User: What surface does this minibinder cover on its target, a DUF4890 domain-containing protein from Chryseobacterium sp. CH21?
Target: MSCSGDKKKGIDYNKFKTEVKLTAEQEKSFNEITAKYQQLQEQNFQAAKAQGGNMDRVALGIKNEELRAQQSIEMATVLDAPQMEKFNKFIDEIPEKDRDMTMHC
Starting binder: SKEEEKQAYKKFLQNLLIALKLIKKSLKKKKKRFLNDSDLDGDDGDDDDDDDDDDERRRRRKRYVKLLEEAIDNIEQQIENVEEELKALS

Backbone model:
């Protein structure tokens, strides 16, 4: 089984995990953290969508940048310094519109 | 041991500091784009002939710059807190 039946918007971290070797324990924690923040990002998107009319995408983007800061704080408890630098670079290089990627398969 | 725990905590703080500085750089880059984007507000009001939309664009730009400044200030405070904690551990 290459992916779940439920599709969720979010960043595809498989490319990062291919480039950076994580221990089994690091990968478990990484997956828990990324899933948490993808859910929070989805909640921000749904809240913005529910207000109706024109979605304020700039305000949404700023809120999601704050979530990335919180995510990086949690990732620092799991990743070593070189891994953390690569993680932050990986996120920073993704265009904002592509951060709502479909589930990978 | 307590010395091993202290060194692990220092490494954690050093990793956190790196992450916070990269995020601050990203936020400053976004703020700079809003300040320098002529499509948003490069004009000093030279287009006053069509200008009710221009006033709304200026107000939105100011609001977004303010939101970015608040996010940057929050990150800077976190950086300062981490730097103080690292200094106390040295």

Reply: Its two helices cover a mostly helical surface mixing hydrophobic and charged side chains. All structures and outcomes here are computed predictions, untested by experiment.

User: Binder I23 rests against target A69. Does I23L leave the target bound more firmly?

Reply: No, less firmly, the predictions say. No reliable bound arrangement emerges, so contacts cannot explain why this isomer fares worse.

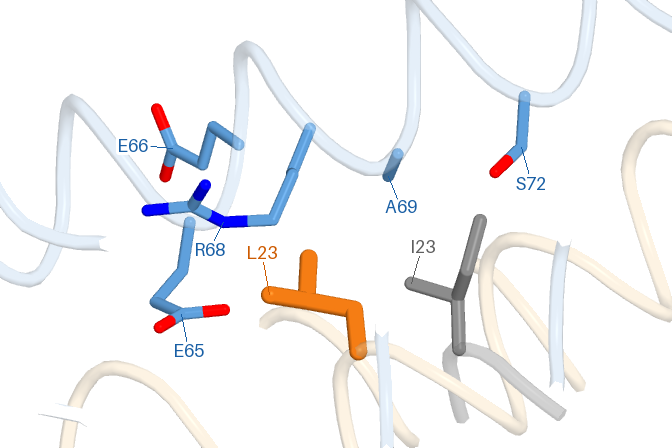
I23L near target A69 and S72, with the old side chain gray, the new one orange and target residues blue. These views use one predicted model apiece and draw its polar contacts as dashes; only those that persist from model to model count as bonds in the text.

User: Binder N15 meets target A81, A19 grazes target S72, M84 and N88, and S26 grazes target E65. Does the N15M, A19H, S26H variant hold on more tightly?

Reply: Seemingly not; its predicted grip loosens. Its placement is uncertain, and no single mutation can be blamed.

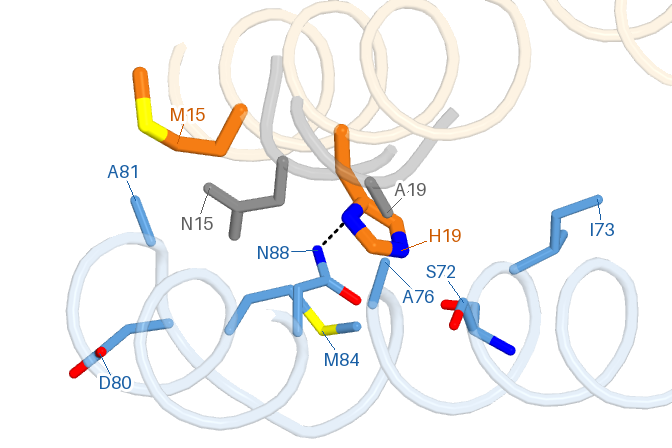
A19H and N15M near target S72, A81 and M84.

User: What follows from A19L alone, at that lightly touching alanine?

Reply: Decline, as modelled. There is no dependable pose; leucine may be awkward to accommodate in this starting interface.

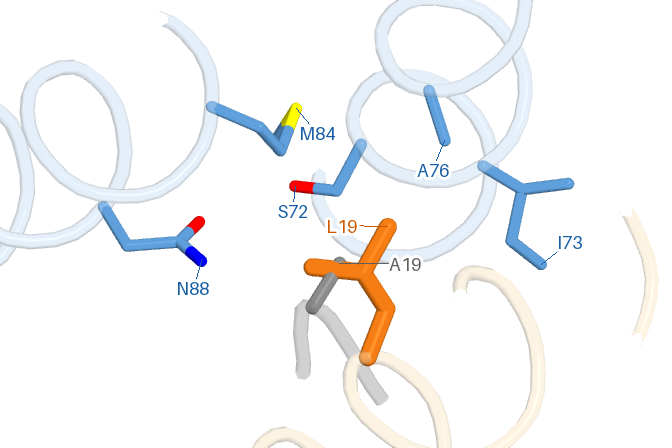
A19L near target S72, I73 and M84.

User: Binder K30 touches target E65 and forms a salt bridge with target E96. Does K30I, with N15M and S26Q, bind more firmly?

Reply: No, less firmly, by prediction. Isoleucine cannot keep that bridge, but without a trustworthy pose the cause stays open.

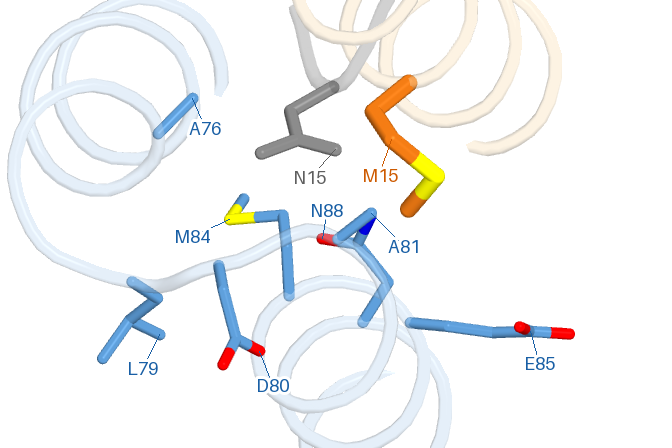
N15M near target A76, A81 and M84.

User: On the second helix, binder L67 leans on target I62. Does L67T hold tighter?

Reply: Seemingly not; the computed grip loosens and the pose is unresolved. Shorter threonine may cover I62 less well.

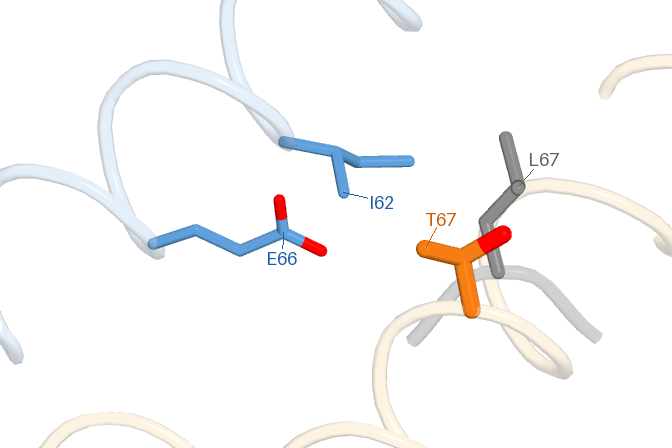
L67T near target I62 and E66.

User: Binder F12 covers target A76 and T77, and Q78 brushes target I73. What is the consequence of F12Y, K30L and Q78M?

Reply: A predicted decline, with no credible pose to explain it. The starting design remains the incumbent.

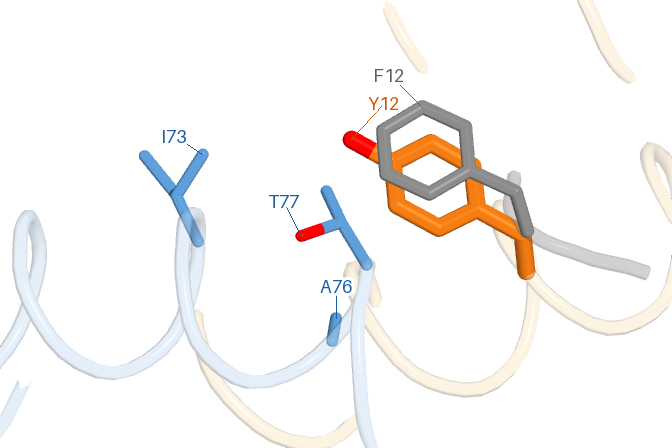
F12Y near target I73, A76 and T77.

User: Binder L22 contacts target N88, L27 contacts target E65, and S26 only skims it. Do L22H, S26R and L27F bind more firmly?

Reply: Yes, far more firmly in the predictions, and all three carry forward. H22 keeps N88 and hydrogen-bonds to target D92, R26 forms a salt bridge with D92, and F27 spreads across target E65, E66 and A69. Pairing that carboxylate and broadening the packing both plausibly help, though their shares are unknown.

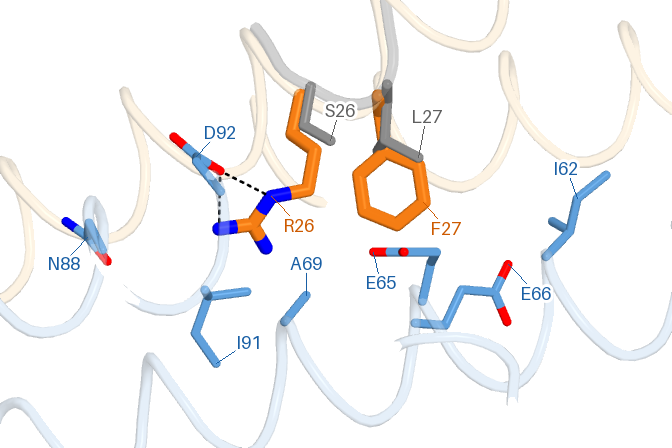
S26R and L27F near target E65, E66, A69 and D92.

User: In this incumbent, binder I23 touches target A69, S72 and I73. Does I23N hold tighter?

Reply: Seemingly yes, as modelled, so N23 stays. It still touches A69 and hydrogen-bonds to its backbone. Binder I18 gains target M84, while binder L16 and F27 lose target A76 and A69, respectively. A compact polar group probably suits this spot by satisfying the backbone.

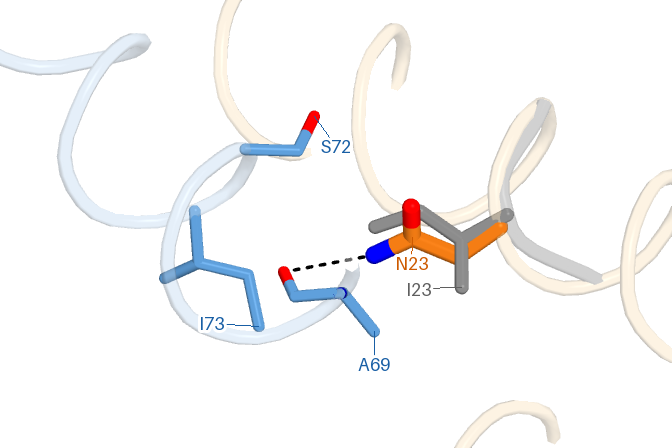
I23N near target A69, S72 and I73.

User: Binder A19 now meets target S72, while R26 and R63 pair with target D92 and D56, respectively. What follows from A19L, R26K and R63Q?

Reply: No real predicted change, so the incumbent stands. L19 adds target I73 and K26 keeps the D92 bridge, but Q63 loses its bridge and binder N15 loses target A76 and L79. Gains and losses may cancel; leucine at 19 appears tolerable in this setting.

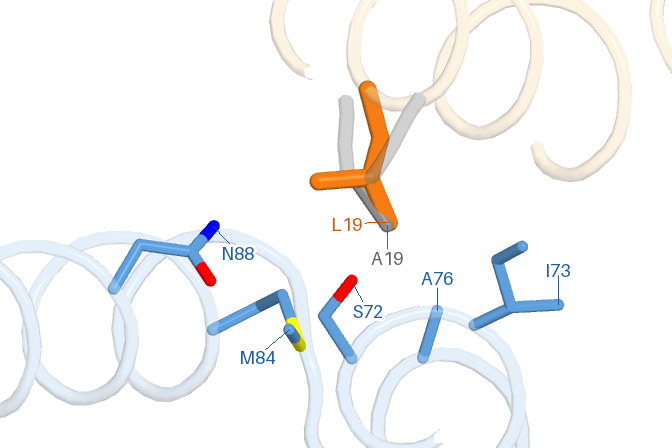
A19L near target S72, I73 and A76.

User: Binder K25 has no lasting target contact. Does K25R bind more firmly?

Reply: No, just as firmly by prediction, and it is set aside. Arginine only brushes target D92, probably too little to matter.

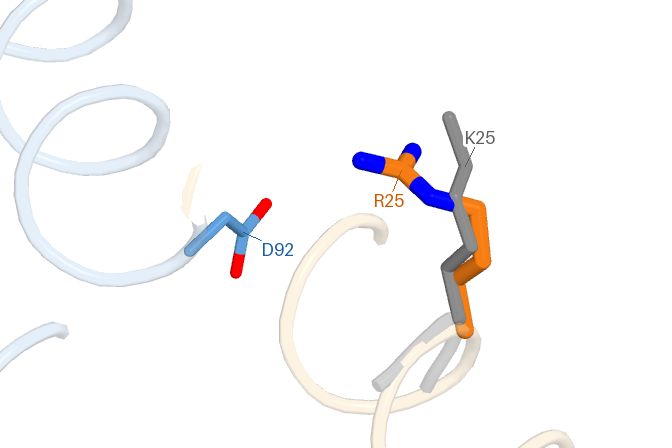
K25R near target D92.

User: Binder N23 hydrogen-bonds to the backbone of target A69. Does N23R hold tighter?

Reply: Seemingly not; its predicted grip loosens sharply. R23 forms a salt bridge with target E65 and touches target R68, A69 and S72, but the backbone bond disappears and binder R26 ends up near target R99. Losing that bond and crowding positive charges likely outweigh the new bridge.

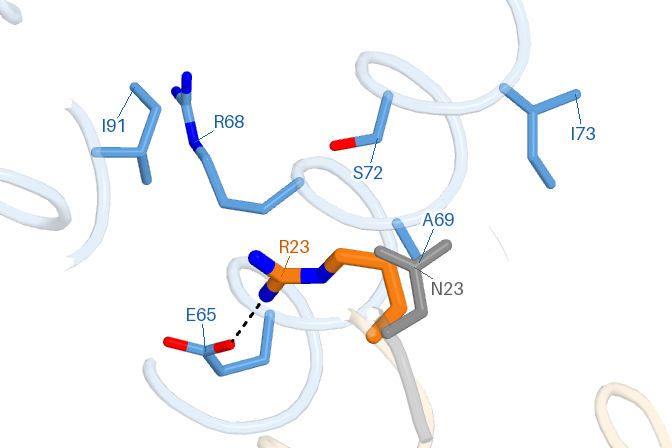
N23R near target E65, R68, A69 and S72.

User: Binder F12 lies over target A76 and T77, R26 pairs with target D92, and K66 has no steady partner. What comes of F12Y, R26W and K66A?

Reply: Essentially no computed change. Y12 keeps the same partners and A66 has none. W26 trades the bridge for a hydrogen bond to target E65 and packing against it and target R99, which may compensate. The incumbent stays.

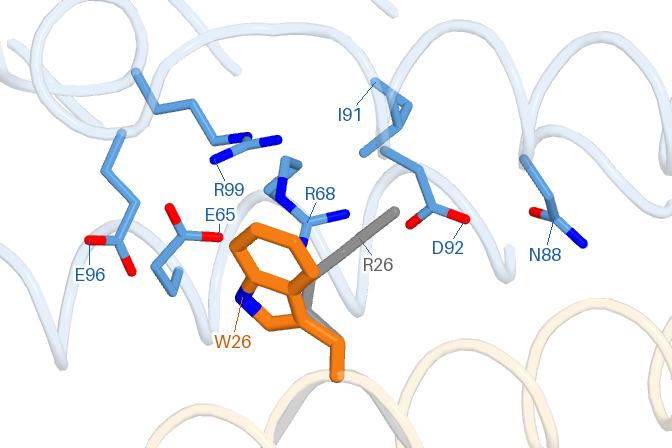
R26W near target E65, D92 and R99.

User: Binder F27 covers target E65 and E66, A71 grazes E66, and R26 has its bridge. Do R26K, F27L and A71V bind more firmly?

Reply: No, much less firmly, as predicted. K26 keeps target D92 but approaches the positive target R68, L27 hardly reaches E65, and V71 meets E66. Since K26 is tolerated in an earlier variant, lost packing at 27 is a reasonable suspect, though not isolated.

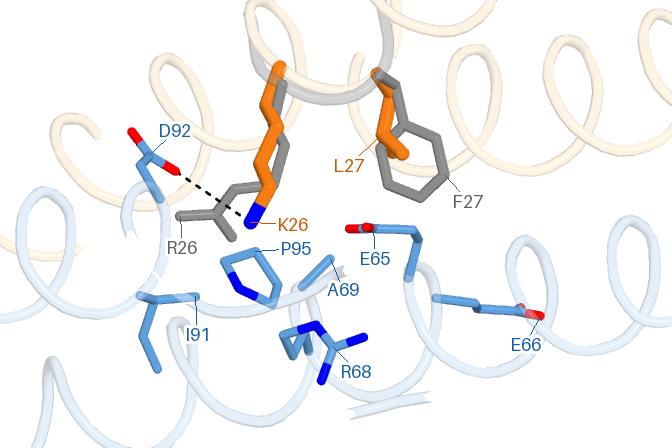
R26K and F27L near target E65, R68 and D92.

User: Binder H22 engages target N88 and D92, beside the R26 bridge and F27 packing. Does the H22Y, R26Y, F27M variant hold tighter?

Reply: Seemingly not; its modelled grip stays similar, and the incumbent remains. Y22 hydrogen-bonds to D92 and the N88 backbone. Y26 lies against target E65, R68 and R99, hydrogen-bonding to R99, while M27 keeps only E65. The tyrosines may offset the lost bridge and ring.

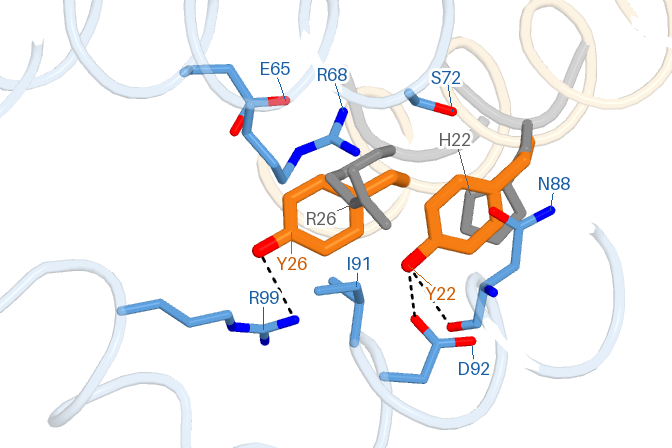
R26Y and H22Y near target E65, N88, D92 and R99.

User: Binder K30 touches target I62 and E65 and pairs with target E96, L68 touches I62, and K25 is free. What about K25R, K30M and L68V?

Reply: A predicted improvement; all three carry forward. M30 gives up the bridge but keeps I62 and E65, V68 keeps I62, and R25 stays free. Binder H22 adds a hydrogen bond to target N88 and contact with target I91. K25R alone is neutral, so a better hydrophobic fit around I62 is plausible, though positions 30 and 68 cannot be separated.

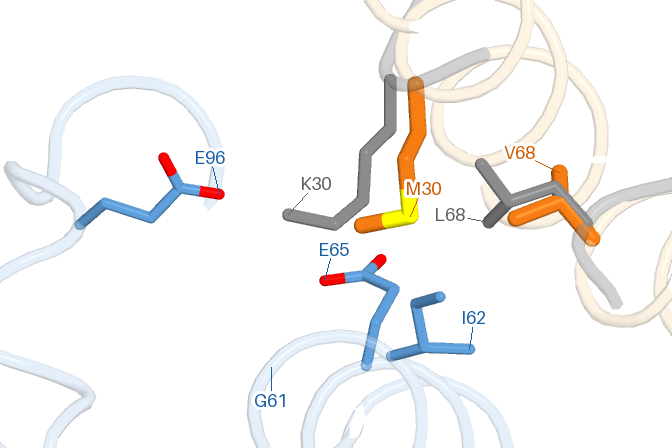
K30M and L68V near target I62, E65 and E96.

User: Binder F12 still covers target A76 and T77, while A71 and the loop's D50 lack steady partners. Do F12Y, D50G and A71M bind more firmly?

Reply: No, just as firmly in the model, so none is kept. Y12 retains its partners, G50 has none, and M71 reaches target I62 and E66. Added contact evidently need not help.

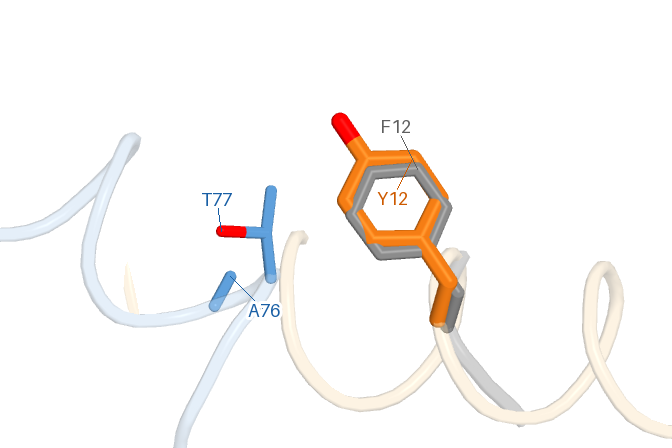
F12Y near target A76 and T77.

User: Binder F34 covers target V58 and I62, and L67 also meets I62. Does combining F34L and L67E with F12Y hold tighter?

Reply: Seemingly not; the predicted grip stays similar and the incumbent stands. Y12 keeps its contacts, L34 merely grazes V58, and E67 retains I62 but nears the negative target E66. These contacts look less favorable and do not explain the tie.

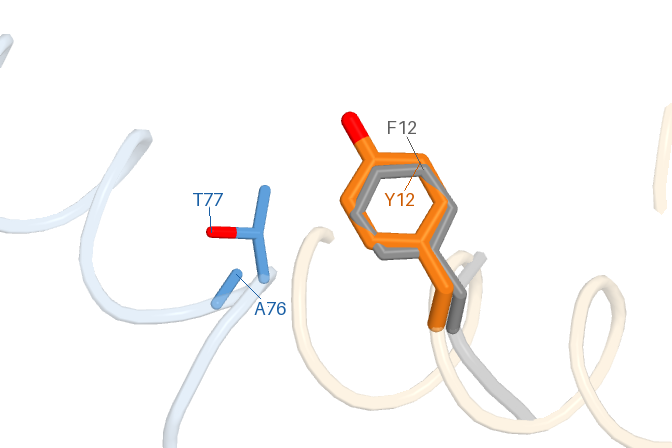
F12Y beside target A76 and T77.

User: Binder D37 makes no steady target contact. What is the consequence of D37E?

Reply: None, by prediction, and D37 stays. Glutamate keeps the charge and likewise finds no partner.

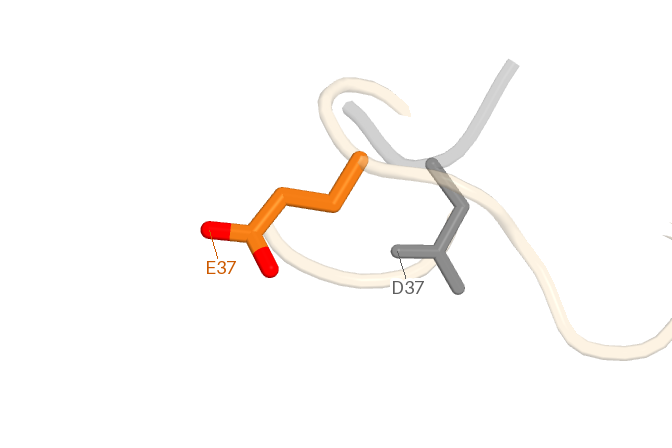
D37E, with no target residue close enough to draw.

User: Binder N15 touches target A76 and hydrogen-bonds to the target L79 backbone. I18 meets target A81, M84 and E85, and F27 covers target E65 and E66. Do N15W, I18Q and F27K bind more firmly?

Reply: No, far less firmly in the predictions, with no reliable pose. Removing a polar anchor and two hydrophobic side chains together may be too much, but individual effects are unknown.

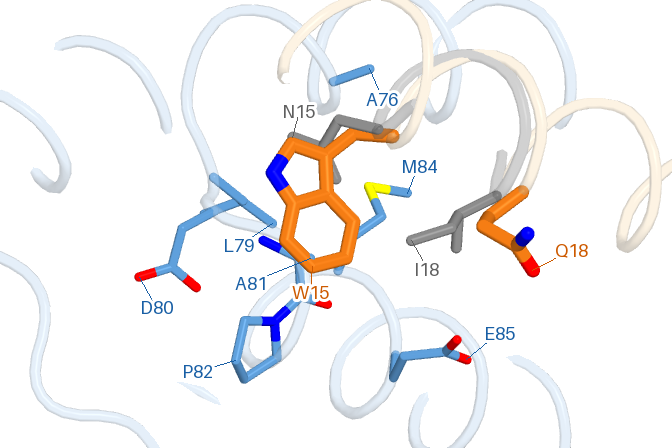
N15W and I18Q, overlaid on the incumbent's pose, near target L79, A81 and M84.

User: Which design is best overall?

Reply: The incumbent with L22H, I23N, K25R, S26R, L27F, K30M and L68V, predicted to bind far better than the start, with a confidently modelled interface.
Final binder: SKEEEKQAYKKFLQNLLIALKHNKRRFKKMKKRFLNDSDLDGDDGDDDDDDDDDDERRRRRKRYVKLVEEAIDNIEQQIENVEEELKALS

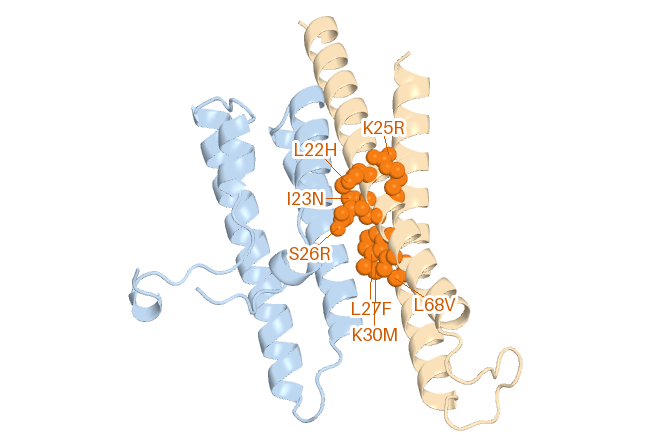
The final complex, with target pale blue, binder pale orange and side chains differing from the start as orange spheres.

User: What does this target want from a binder?

Reply: The predictions favor a polar center flanked by hydrophobic packing. Binder 23 suits compact asparagine, bonding to the target A69 backbone. Position 22 suits histidine or tyrosine hydrogen-bonding to target N88 and D92. Arginine at 26 pairs with target D92 and E65, though aromatic replacements are tolerated in combination. Phenylalanine at 27 covers target E65 and E66.

At one end, binder M30, F34, Y64, L67 and V68 surround target I62, with some latitude at 34 and 67. At the other, binder F12, L16, I18 and L20 cover target I73, A76, T77 and M84, while N15 bonds to the target L79 backbone.

The predictions argue against arginine at 23 and, less certainly, against leucine or lysine at 27 or replacing N15, since those mutations come in groups. Conservative swaps at noncontacting positions offer little.